Mutations in a minibinder designed against a TipAS domain protein

The target was a TipAS antibiotic-recognition domain-containing protein from an Actinomycetota bacterium, possibly one domain of a longer chain. Its site was almost entirely helical, mixing aromatic and aliphatic side chains with charged and polar ones. All structures were computed, and every effect on binding was a judgement drawn from a predicted interface rather than a measurement.

Target sequence: MIENPYAKEAEALWANEYRASVKRFGLLTDSQQSEAANQGEIIRDELAPLFLSGLPVDADRVQALVKAHHDWVCLFWSPTREQYIALGEMYSADPRFTEFYEVKAKGLTEFIGEAIRVWSEANL

Starting binder sequence: MSEEEKERKEIKEFLEILSEYDEEAPKSSPEEAKEIFKRLFEKLDEAKKKGANKRVYNFALFLALMFYLMFKFAYQ

Here is the predicted structure of the unmutated complex.
């Protein structure tokens, strides 16, 4: 009889991380929860004009916004380098996330994904 | 009810969905985890159709993505 012996270990790791994330967010005040819920939009709205002005992904102002995005993600999850790069890649892979960025500027989705990769390779 | 109060209520409703996994954590096989994500994305689609606050909807999408990646890397 074949059981996947690693499924329970992986399940435990995921469940612990998930519970920690839900607990951390639930301990925030109502104001802090509202601020966290708005942070993604704020970062997008600040990034779009930098992209449209022609700044490259490695520009200091762009990288500072990626750091803010990383700090925001860290409220819920502490991704490794590979995990954070994968998060940025998923923005281009799922139309719901692509729509979130493209409403501000065509090409912004790929731009933030590339910016995240540069930041991740330099800082994680 | 103010717009801010409606937003907070919607955030708490999504937290309730996310907390259902916490109550069932010992049962989270790969198939059950996929079912949780299916439920999350179905609820998000329903909320969008009902005119949910765009900020809450977008935030819930980012949470769902982060939880999906937690799952993906845990089972890799």
């Amino acid at each position: 009889m074949i059981e996947n012996p690693y499924a329970k270990e992986a399940e435990a790791l995921w469940a612990n991380e998930y519970r920690a994330s839900v607990k951390r967010f639930g301990l925030l005040t109502d104001s802090q929860q509202s601020e966290a819920a708005n942070q993604g939009e704020i970062i997008r709205d600040e990034l779009a004009p930098l992209f449209l002005s022609g700044l490259p992904v490695d520009a200091d102002r762009v990288q500072a916004l990626v750091k803010a995005h990383h700090d925001w993600v860290c409220l819920f999850w502490s991704p490794t380098r590979e995990q954070y790069i994968a998060l940025g890649e998923m923005y281009s892979a799922d139309p719901r996330f692509t729509e979130f960025y493209e409403v501000k500027a065509k090409g912004l989705t790929e731009f933030i994904g590339e910016a995240i990769r540069v930041w991740s390779e330099a800082n994680l | 009810m103010s717009e801010e109060e409606k937003e907070r209520k919607e955030i708490k409703e999504f937290l309730e969905i996310l907390s259902e996994y916490d109550e069932e954590a010992p049962k989270s096989s790969p198939e059950e985890a996929k079912e949780i994500f299916k439920r999350l994305f179905e609820k998000l689609d329903e909320a969008k159709k009902k005119g949910a606050n765009k900020r809450v909807y977008n935030f819930a999408l980012f949470l769902a993505l982060m939880f999906y990646l937690m799952f993906k890397f845990a089972y890799q």

The binder had 76 residues in three helices, with helix 3 supplying most of the hydrophobic contact. Each design was made from the running best, initially this starting binder, and compared with it.

Leu18→Val in helix 1 with Phe62→Leu in helix 3 left the predicted complex about as stable. Val18 kept the hydrogen bond to target Tyr18, which involved backbone. Leu62 retained target Trp72 and reached Leu87 but lost Tyr91, Phe100 and Tyr101, suggesting that a ring was dispensable here. The pair was not kept.

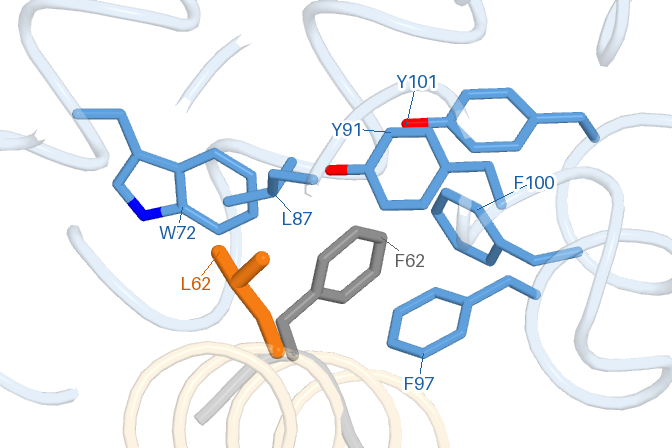
Phe62→Leu near target Trp72, Leu87 and Tyr91, with the old side chain gray, the new one orange and target residues blue. Only one of the repeated predictions is pictured each time, with dashes for its possible hydrogen bonds; only those that persist from model to model count as bonds in the text.

Edited by Arg8→Tyr in helix 1 and Phe37→Tyr in helix 2, the binder was expected to bind about as strongly. Tyr8 added a hydrogen bond to target Asp30, but binder Lys12 lost its salt bridge there, perhaps cancelling the gain. Either ring at position 37 only grazed target Trp14. Neither mutation was retained.

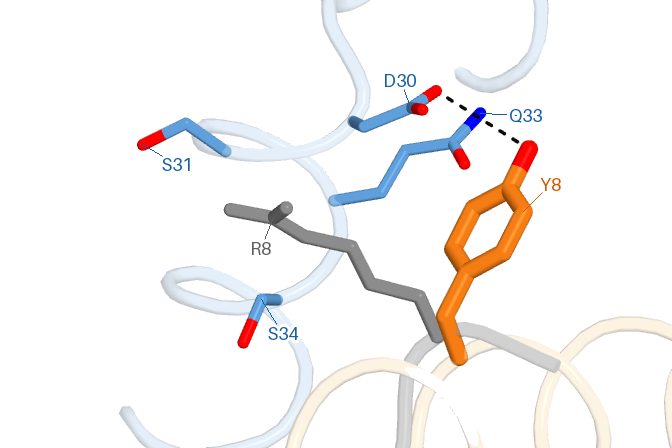
Arg8→Tyr near target Asp30, Gln33 and Ser34.

With Phe71→Tyr in helix 3, predicted binding was comparable. Both rings lay against target Trp14, and the added hydroxyl found no target partner. Phe71 stayed.

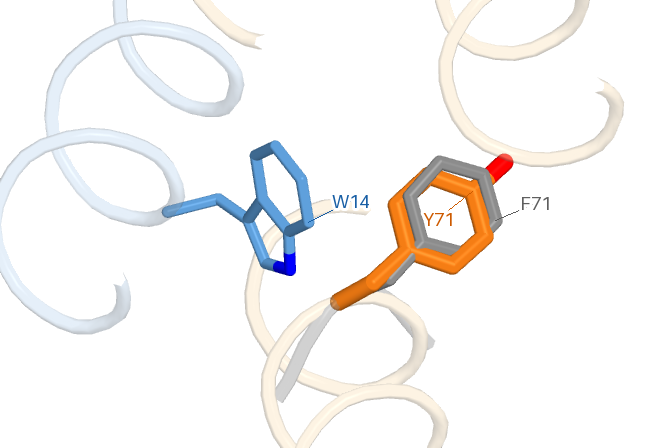
Phe71→Tyr beside target Trp14.

The model indicated that Phe59→Leu with Leu61→Asp, both in helix 3, greatly weakened the interface, and the binder could no longer be placed reliably. Phe59 had touched target Phe25, Ala37, Trp72 and Phe76, while Leu61 had met Arg96 and Phe97. Shrinking the ring or partly burying a carboxylate could each have been costly. Both were discarded.

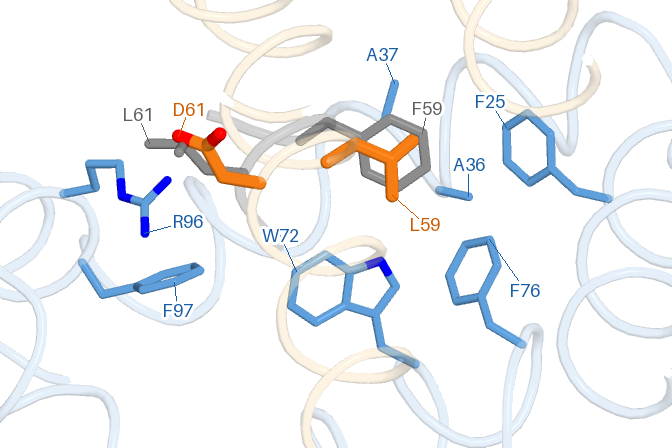
Phe59→Leu and Leu61→Asp with target Phe25, Trp72, Phe76, Arg96 and Phe97.

For Arg8→Gln in helix 1, predicted affinity improved over the running best. Glutamine preserved the contact with target Asp30 and added a hydrogen bond to Gln33, so a shorter, neutral amide appeared to suit this polar patch. Binder Phe62 also reached target Leu87. This design became the running best.

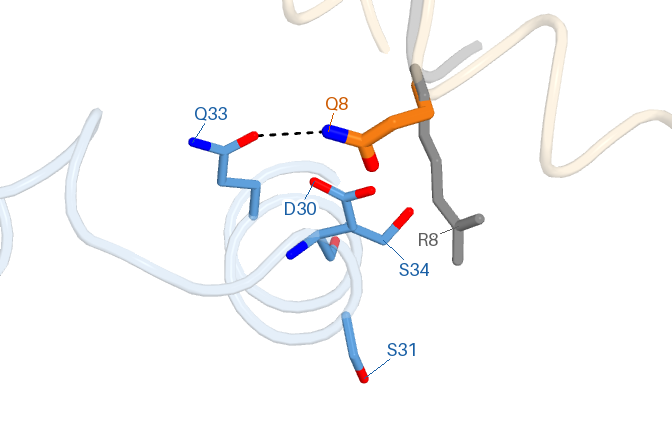
Arg8→Gln near target Asp30 and Gln33.

The computed outcome of Phe59→Met with Phe62→Gln, in helix 3, was little change in stability. Met59 held target Phe25, Ala36 and Ala37 but lost Trp72 and Phe76. Gln62 gave up target Val73, Leu87 and Phe97 while hydrogen bonding to Tyr91, which may have offset the lost packing. The pair was set aside.

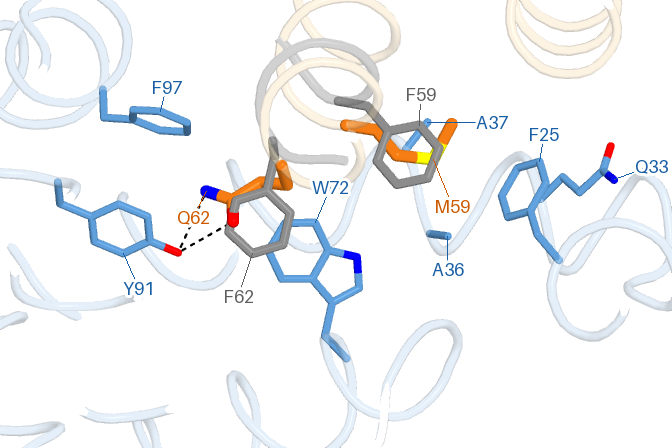
Phe59→Met and Phe62→Gln with target Phe25, Ala37, Trp72 and Tyr91.

A binder carrying Leu18→Glu in helix 1 was predicted to bind less strongly. The backbone hydrogen bond to target Tyr18 disappeared, as did the links from binder Lys12 to target Asp30 and Gln33. Since valine had been tolerated, a nonpolar residue here may have helped to seat the helix. Leu18 was retained.

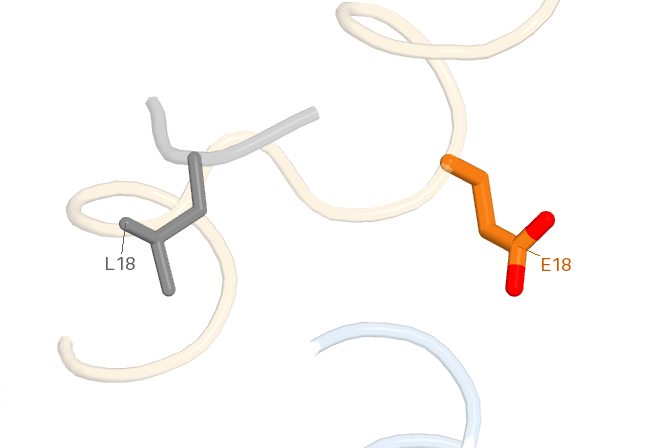
Leu18→Glu, with the old binder laid onto the new pose and no target residue near enough to draw.

When Ala74→Val was made in helix 3, modelled binding was poorer. Both residues touched target Ala10 and Trp14, so the contacts offered no explanation, although a branched side chain may have crowded the spot or suited the helix less well. Alanine stayed.

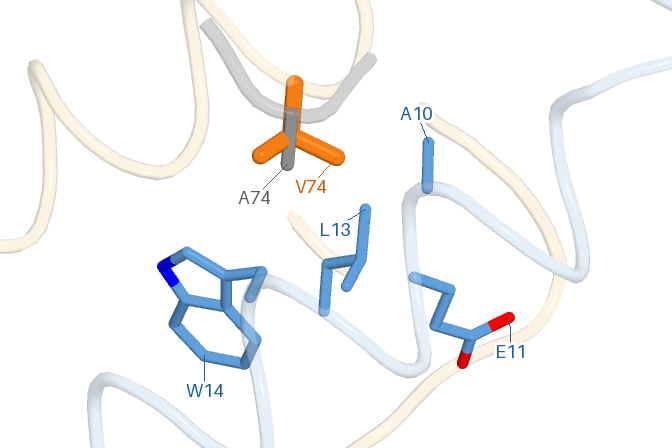
Ala74→Val near target Ala10 and Trp14.

According to the model, Tyr21→Gln in helix 1 with Arg55→Ala in helix 3 left interface strength about the same. Position 21 scarcely reached target Tyr18 before or after. Ala55 gave up a hydrogen bond to target Asn38 and a salt bridge to Glu41, while binder Glu7 picked up a hydrogen bond to Asn38. The arginine thus seemed replaceable, though the pair was not kept.

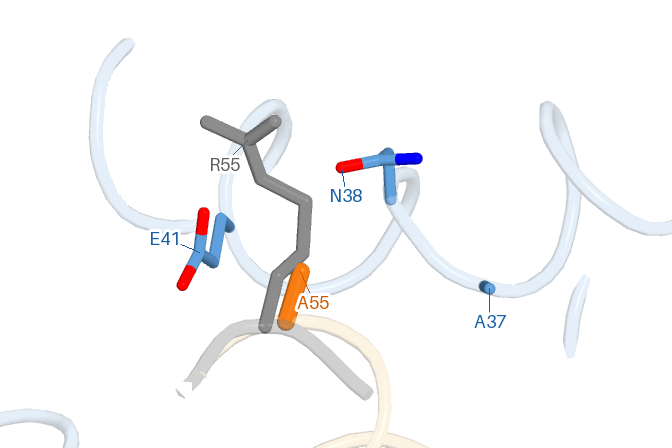
Arg55→Ala near target Ala37, Asn38 and Glu41.

With Tyr21→His in helix 1 and Phe41→Lys in helix 2, predicted affinity declined. His21 made firmer contact with target Tyr18, but Lys41 lost the contact that phenylalanine had made with target Arg96. An aromatic ring can lie favorably against arginine whereas lysine repels it, making position 41 the likelier cause. Both were rejected.

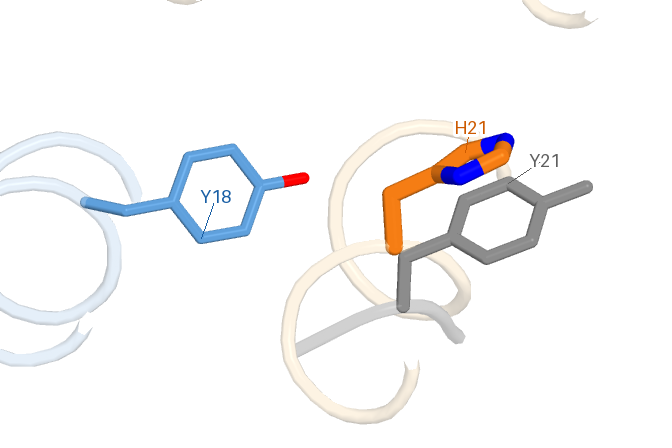
Tyr21→His beside target Tyr18.

Ala25→Tyr in helix 1 with Met66→Leu in helix 3 left the computed stability essentially unchanged. Tyr25, despite its size, made less contact with target Trp14 than alanine had. Leu66 kept target Val73, Phe76 and Trp77 and added Leu87, while binder Phe62 lost target Leu87 and Tyr91. Neither was carried forward.

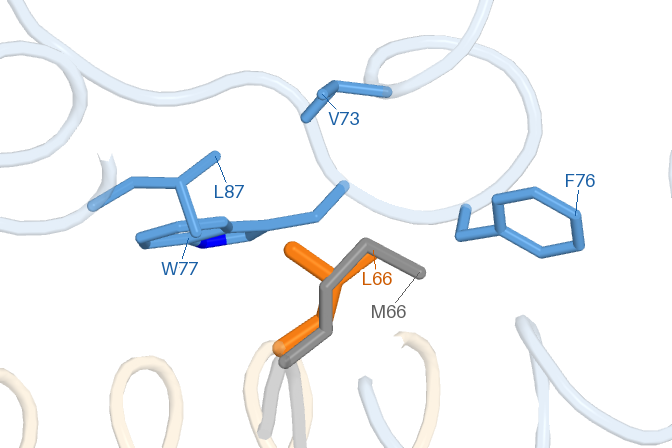
Met66→Leu among target Val73, Phe76, Trp77 and Leu87.

Edited by Phe41→Glu in helix 2 and Phe59→Ile in helix 3, the binder was predicted to bind far less strongly. No dependable binding mode emerged, even though glutamate might in principle have paired with target Arg96. The design removed both the ring facing that arginine and the ring among target Phe25, Trp72 and Phe76, so neither loss could be singled out. It was discarded.

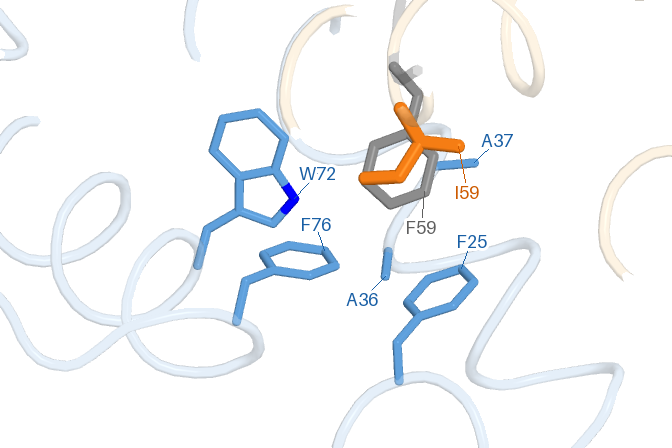
Phe59→Ile with target Phe25, Trp72 and Phe76.

With Met66→Ile alone in helix 3, binding was predicted to be better. Ile66 touched target Trp77 and Leu87, giving up Val73 and Phe76, while binder Phe62 took up target Phe76 and left Leu87, Tyr91 and Phe97. Leucine had also reached Leu87 without a gain in its paired design, so isoleucine's particular shape may have mattered. This became the running best.

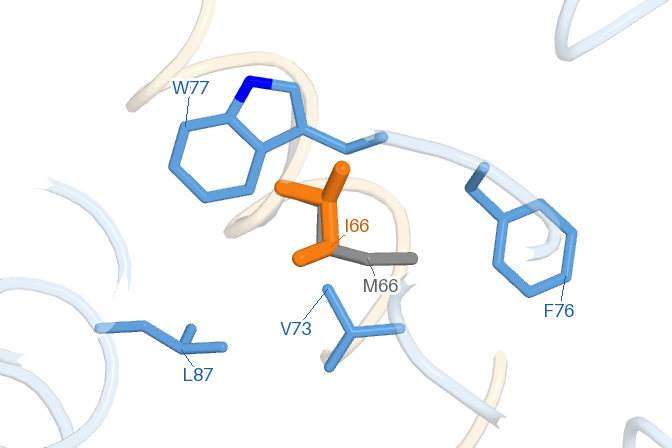
Met66→Ile among target Val73, Phe76, Trp77 and Leu87.

The model found the interface about as strong after Asp22→Tyr in helix 1 and Phe62→Tyr in helix 3. Tyr22 traded a salt bridge to target Arg19 for contact with Trp14 and a hydrogen bond to the Ala15 backbone. Tyr62 swapped target Val73 and Phe76 for Tyr91, Phe97 and Phe100, and hydrogen bonded to Tyr101. Hydrogen bonds lost elsewhere may have balanced these gains, and the pair was not kept.

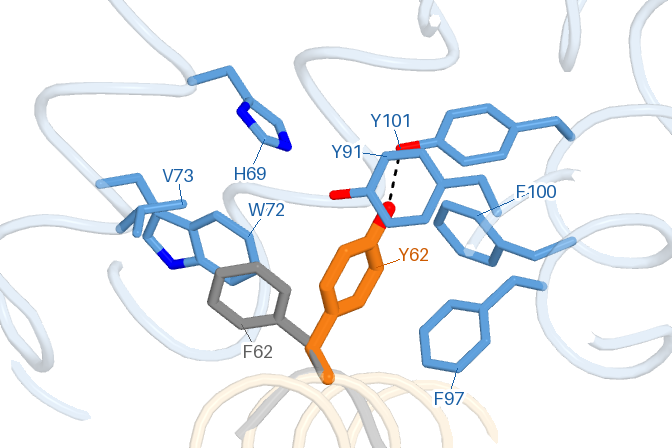
Phe62→Tyr near target Trp72, Tyr91, Phe97, Phe100 and Tyr101.

For Ser19→Asn with Pro26→Leu, both in helix 1, predicted affinity rose greatly. Asn19 hydrogen bonded to target Tyr18, which serine had hardly reached. Leu26 kept target Trp14 and Ala15 and exchanged Glu11 for Tyr18. Closer engagement of these aromatic residues was a plausible cause, and removing proline may have steadied the helix, but the contributions could not be separated. Both entered the running best.

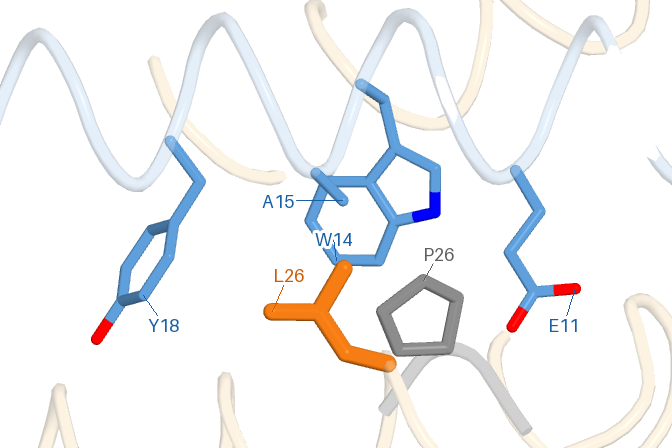
Pro26→Leu near target Glu11, Trp14, Ala15 and Tyr18.

The predicted outcome of Leu65→Ile with Phe67→Met, in helix 3, was a less stable complex. Ile65 kept target Met90 and Phe97 but lost Leu87 and Tyr91, suggesting a poorer fit to this hydrophobic patch. Met67 still touched target Tyr18, yet binder Asn19 and Leu26 both lost their hold on it. The pair was rejected.

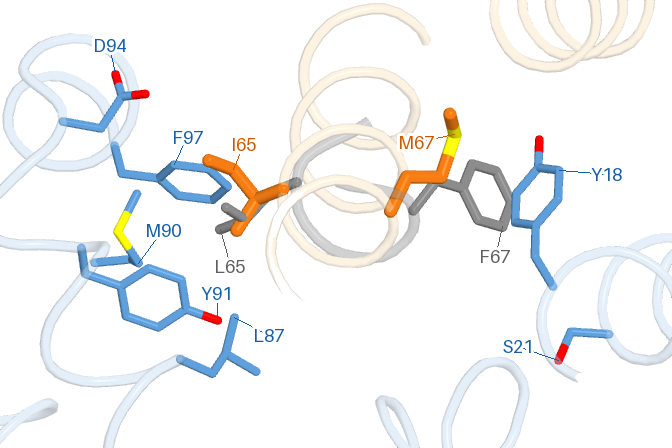
Leu65→Ile and Phe67→Met with target Tyr18, Leu87, Met90, Tyr91 and Phe97.

Given Phe41→Ile in helix 2, the binder was expected to bind much less strongly. Isoleucine only brushed target Arg96, and the hydrogen bond from binder Asn19 to target Tyr18 also vanished. Together with the lysine and glutamate designs, this single mutation suggested that the position needed a flat aromatic face, with hydrophobicity alone insufficient. Phe41 stayed.

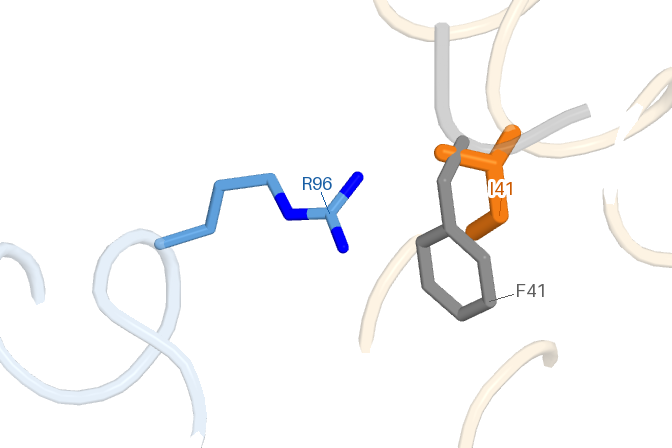
Phe41→Ile beside target Arg96.

When Arg55→Val and Phe67→His were made in helix 3, modelled binding was better. Val55 still touched target Asn38 but lost the hydrogen bond to it and the salt bridge to Glu41, while His67 kept a ring against target Tyr18. Binder Gln8 lost its hydrogen bonds to target Gln33 and Ser34. The contacts did not explain the gain, and neither mutation could be credited alone. Both joined the running best.

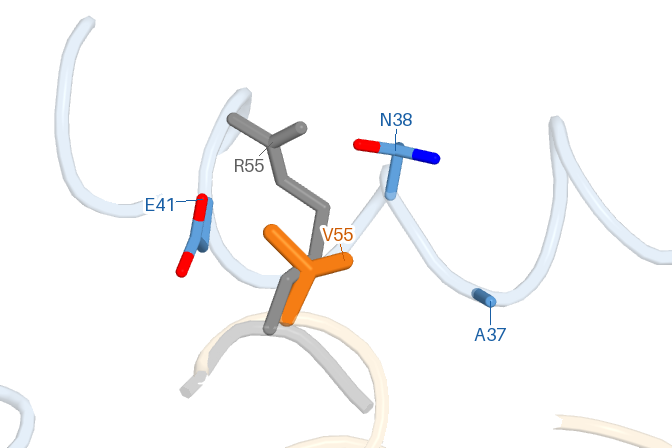
Arg55→Val near target Ala37, Asn38 and Glu41.

The model indicated that Met70→Leu in helix 3 weakened the interface. Leucine kept target Trp14, Glu17 and Trp77 but lost Tyr18, probably because it lacked methionine's reach and flexibility. Met70 was retained.

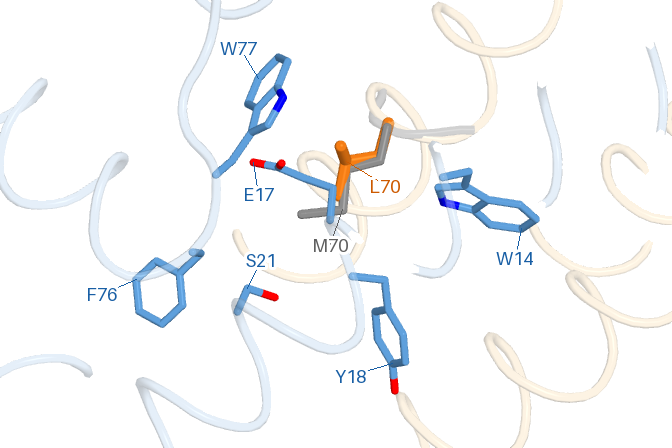
Met70→Leu among target Trp14, Glu17, Tyr18 and Trp77.

The best design overall carried Arg8→Gln, Ser19→Asn, Pro26→Leu, Arg55→Val, Met66→Ile and Phe67→His. Its interface was confidently modelled, and its predicted binding was far better than that of the starting binder.

Final binder sequence: MSEEEKEQKEIKEFLEILNEYDEEALKSSPEEAKEIFKRLFEKLDEAKKKGANKVVYNFALFLALIHYLMFKFAYQ

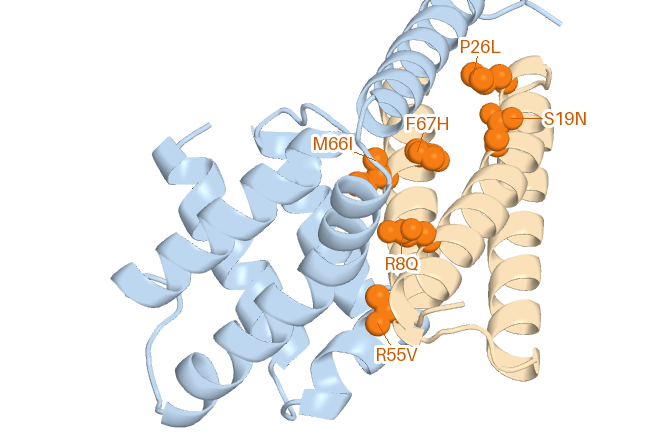
The final complex, with the target pale blue, the binder pale orange and side chains that differ from the start as orange spheres.

The predictions favored a largely hydrophobic helix 3, with binder Phe59, Leu61, Leu65 and Ile66 covering the surface formed by target Phe25, Trp72, Phe76, Trp77, Leu87 and Phe97. They favored an aromatic ring at binder position 41 against target Arg96, a small residue at 74 and a long, flexible one at 70. Around target Trp14 and Tyr18, they preferred the combination of a hydrogen-bonding Asn19 and a nonpolar Leu26 on the binder. Glutamine suited binder position 8 near target Asp30, and Val55 with His67 was favored as a pair. Position 62 accepted varied side chains in paired designs, and the salt bridge to target Glu41 appeared dispensable.

The predictions argued against glutamate at binder position 18, isoleucine at 41, leucine at 70 and valine at 74. With less certainty, because the mutations came in pairs, they also disfavored charge at 41 or 61, branched aliphatic residues at 59, and isoleucine at 65 together with methionine at 67.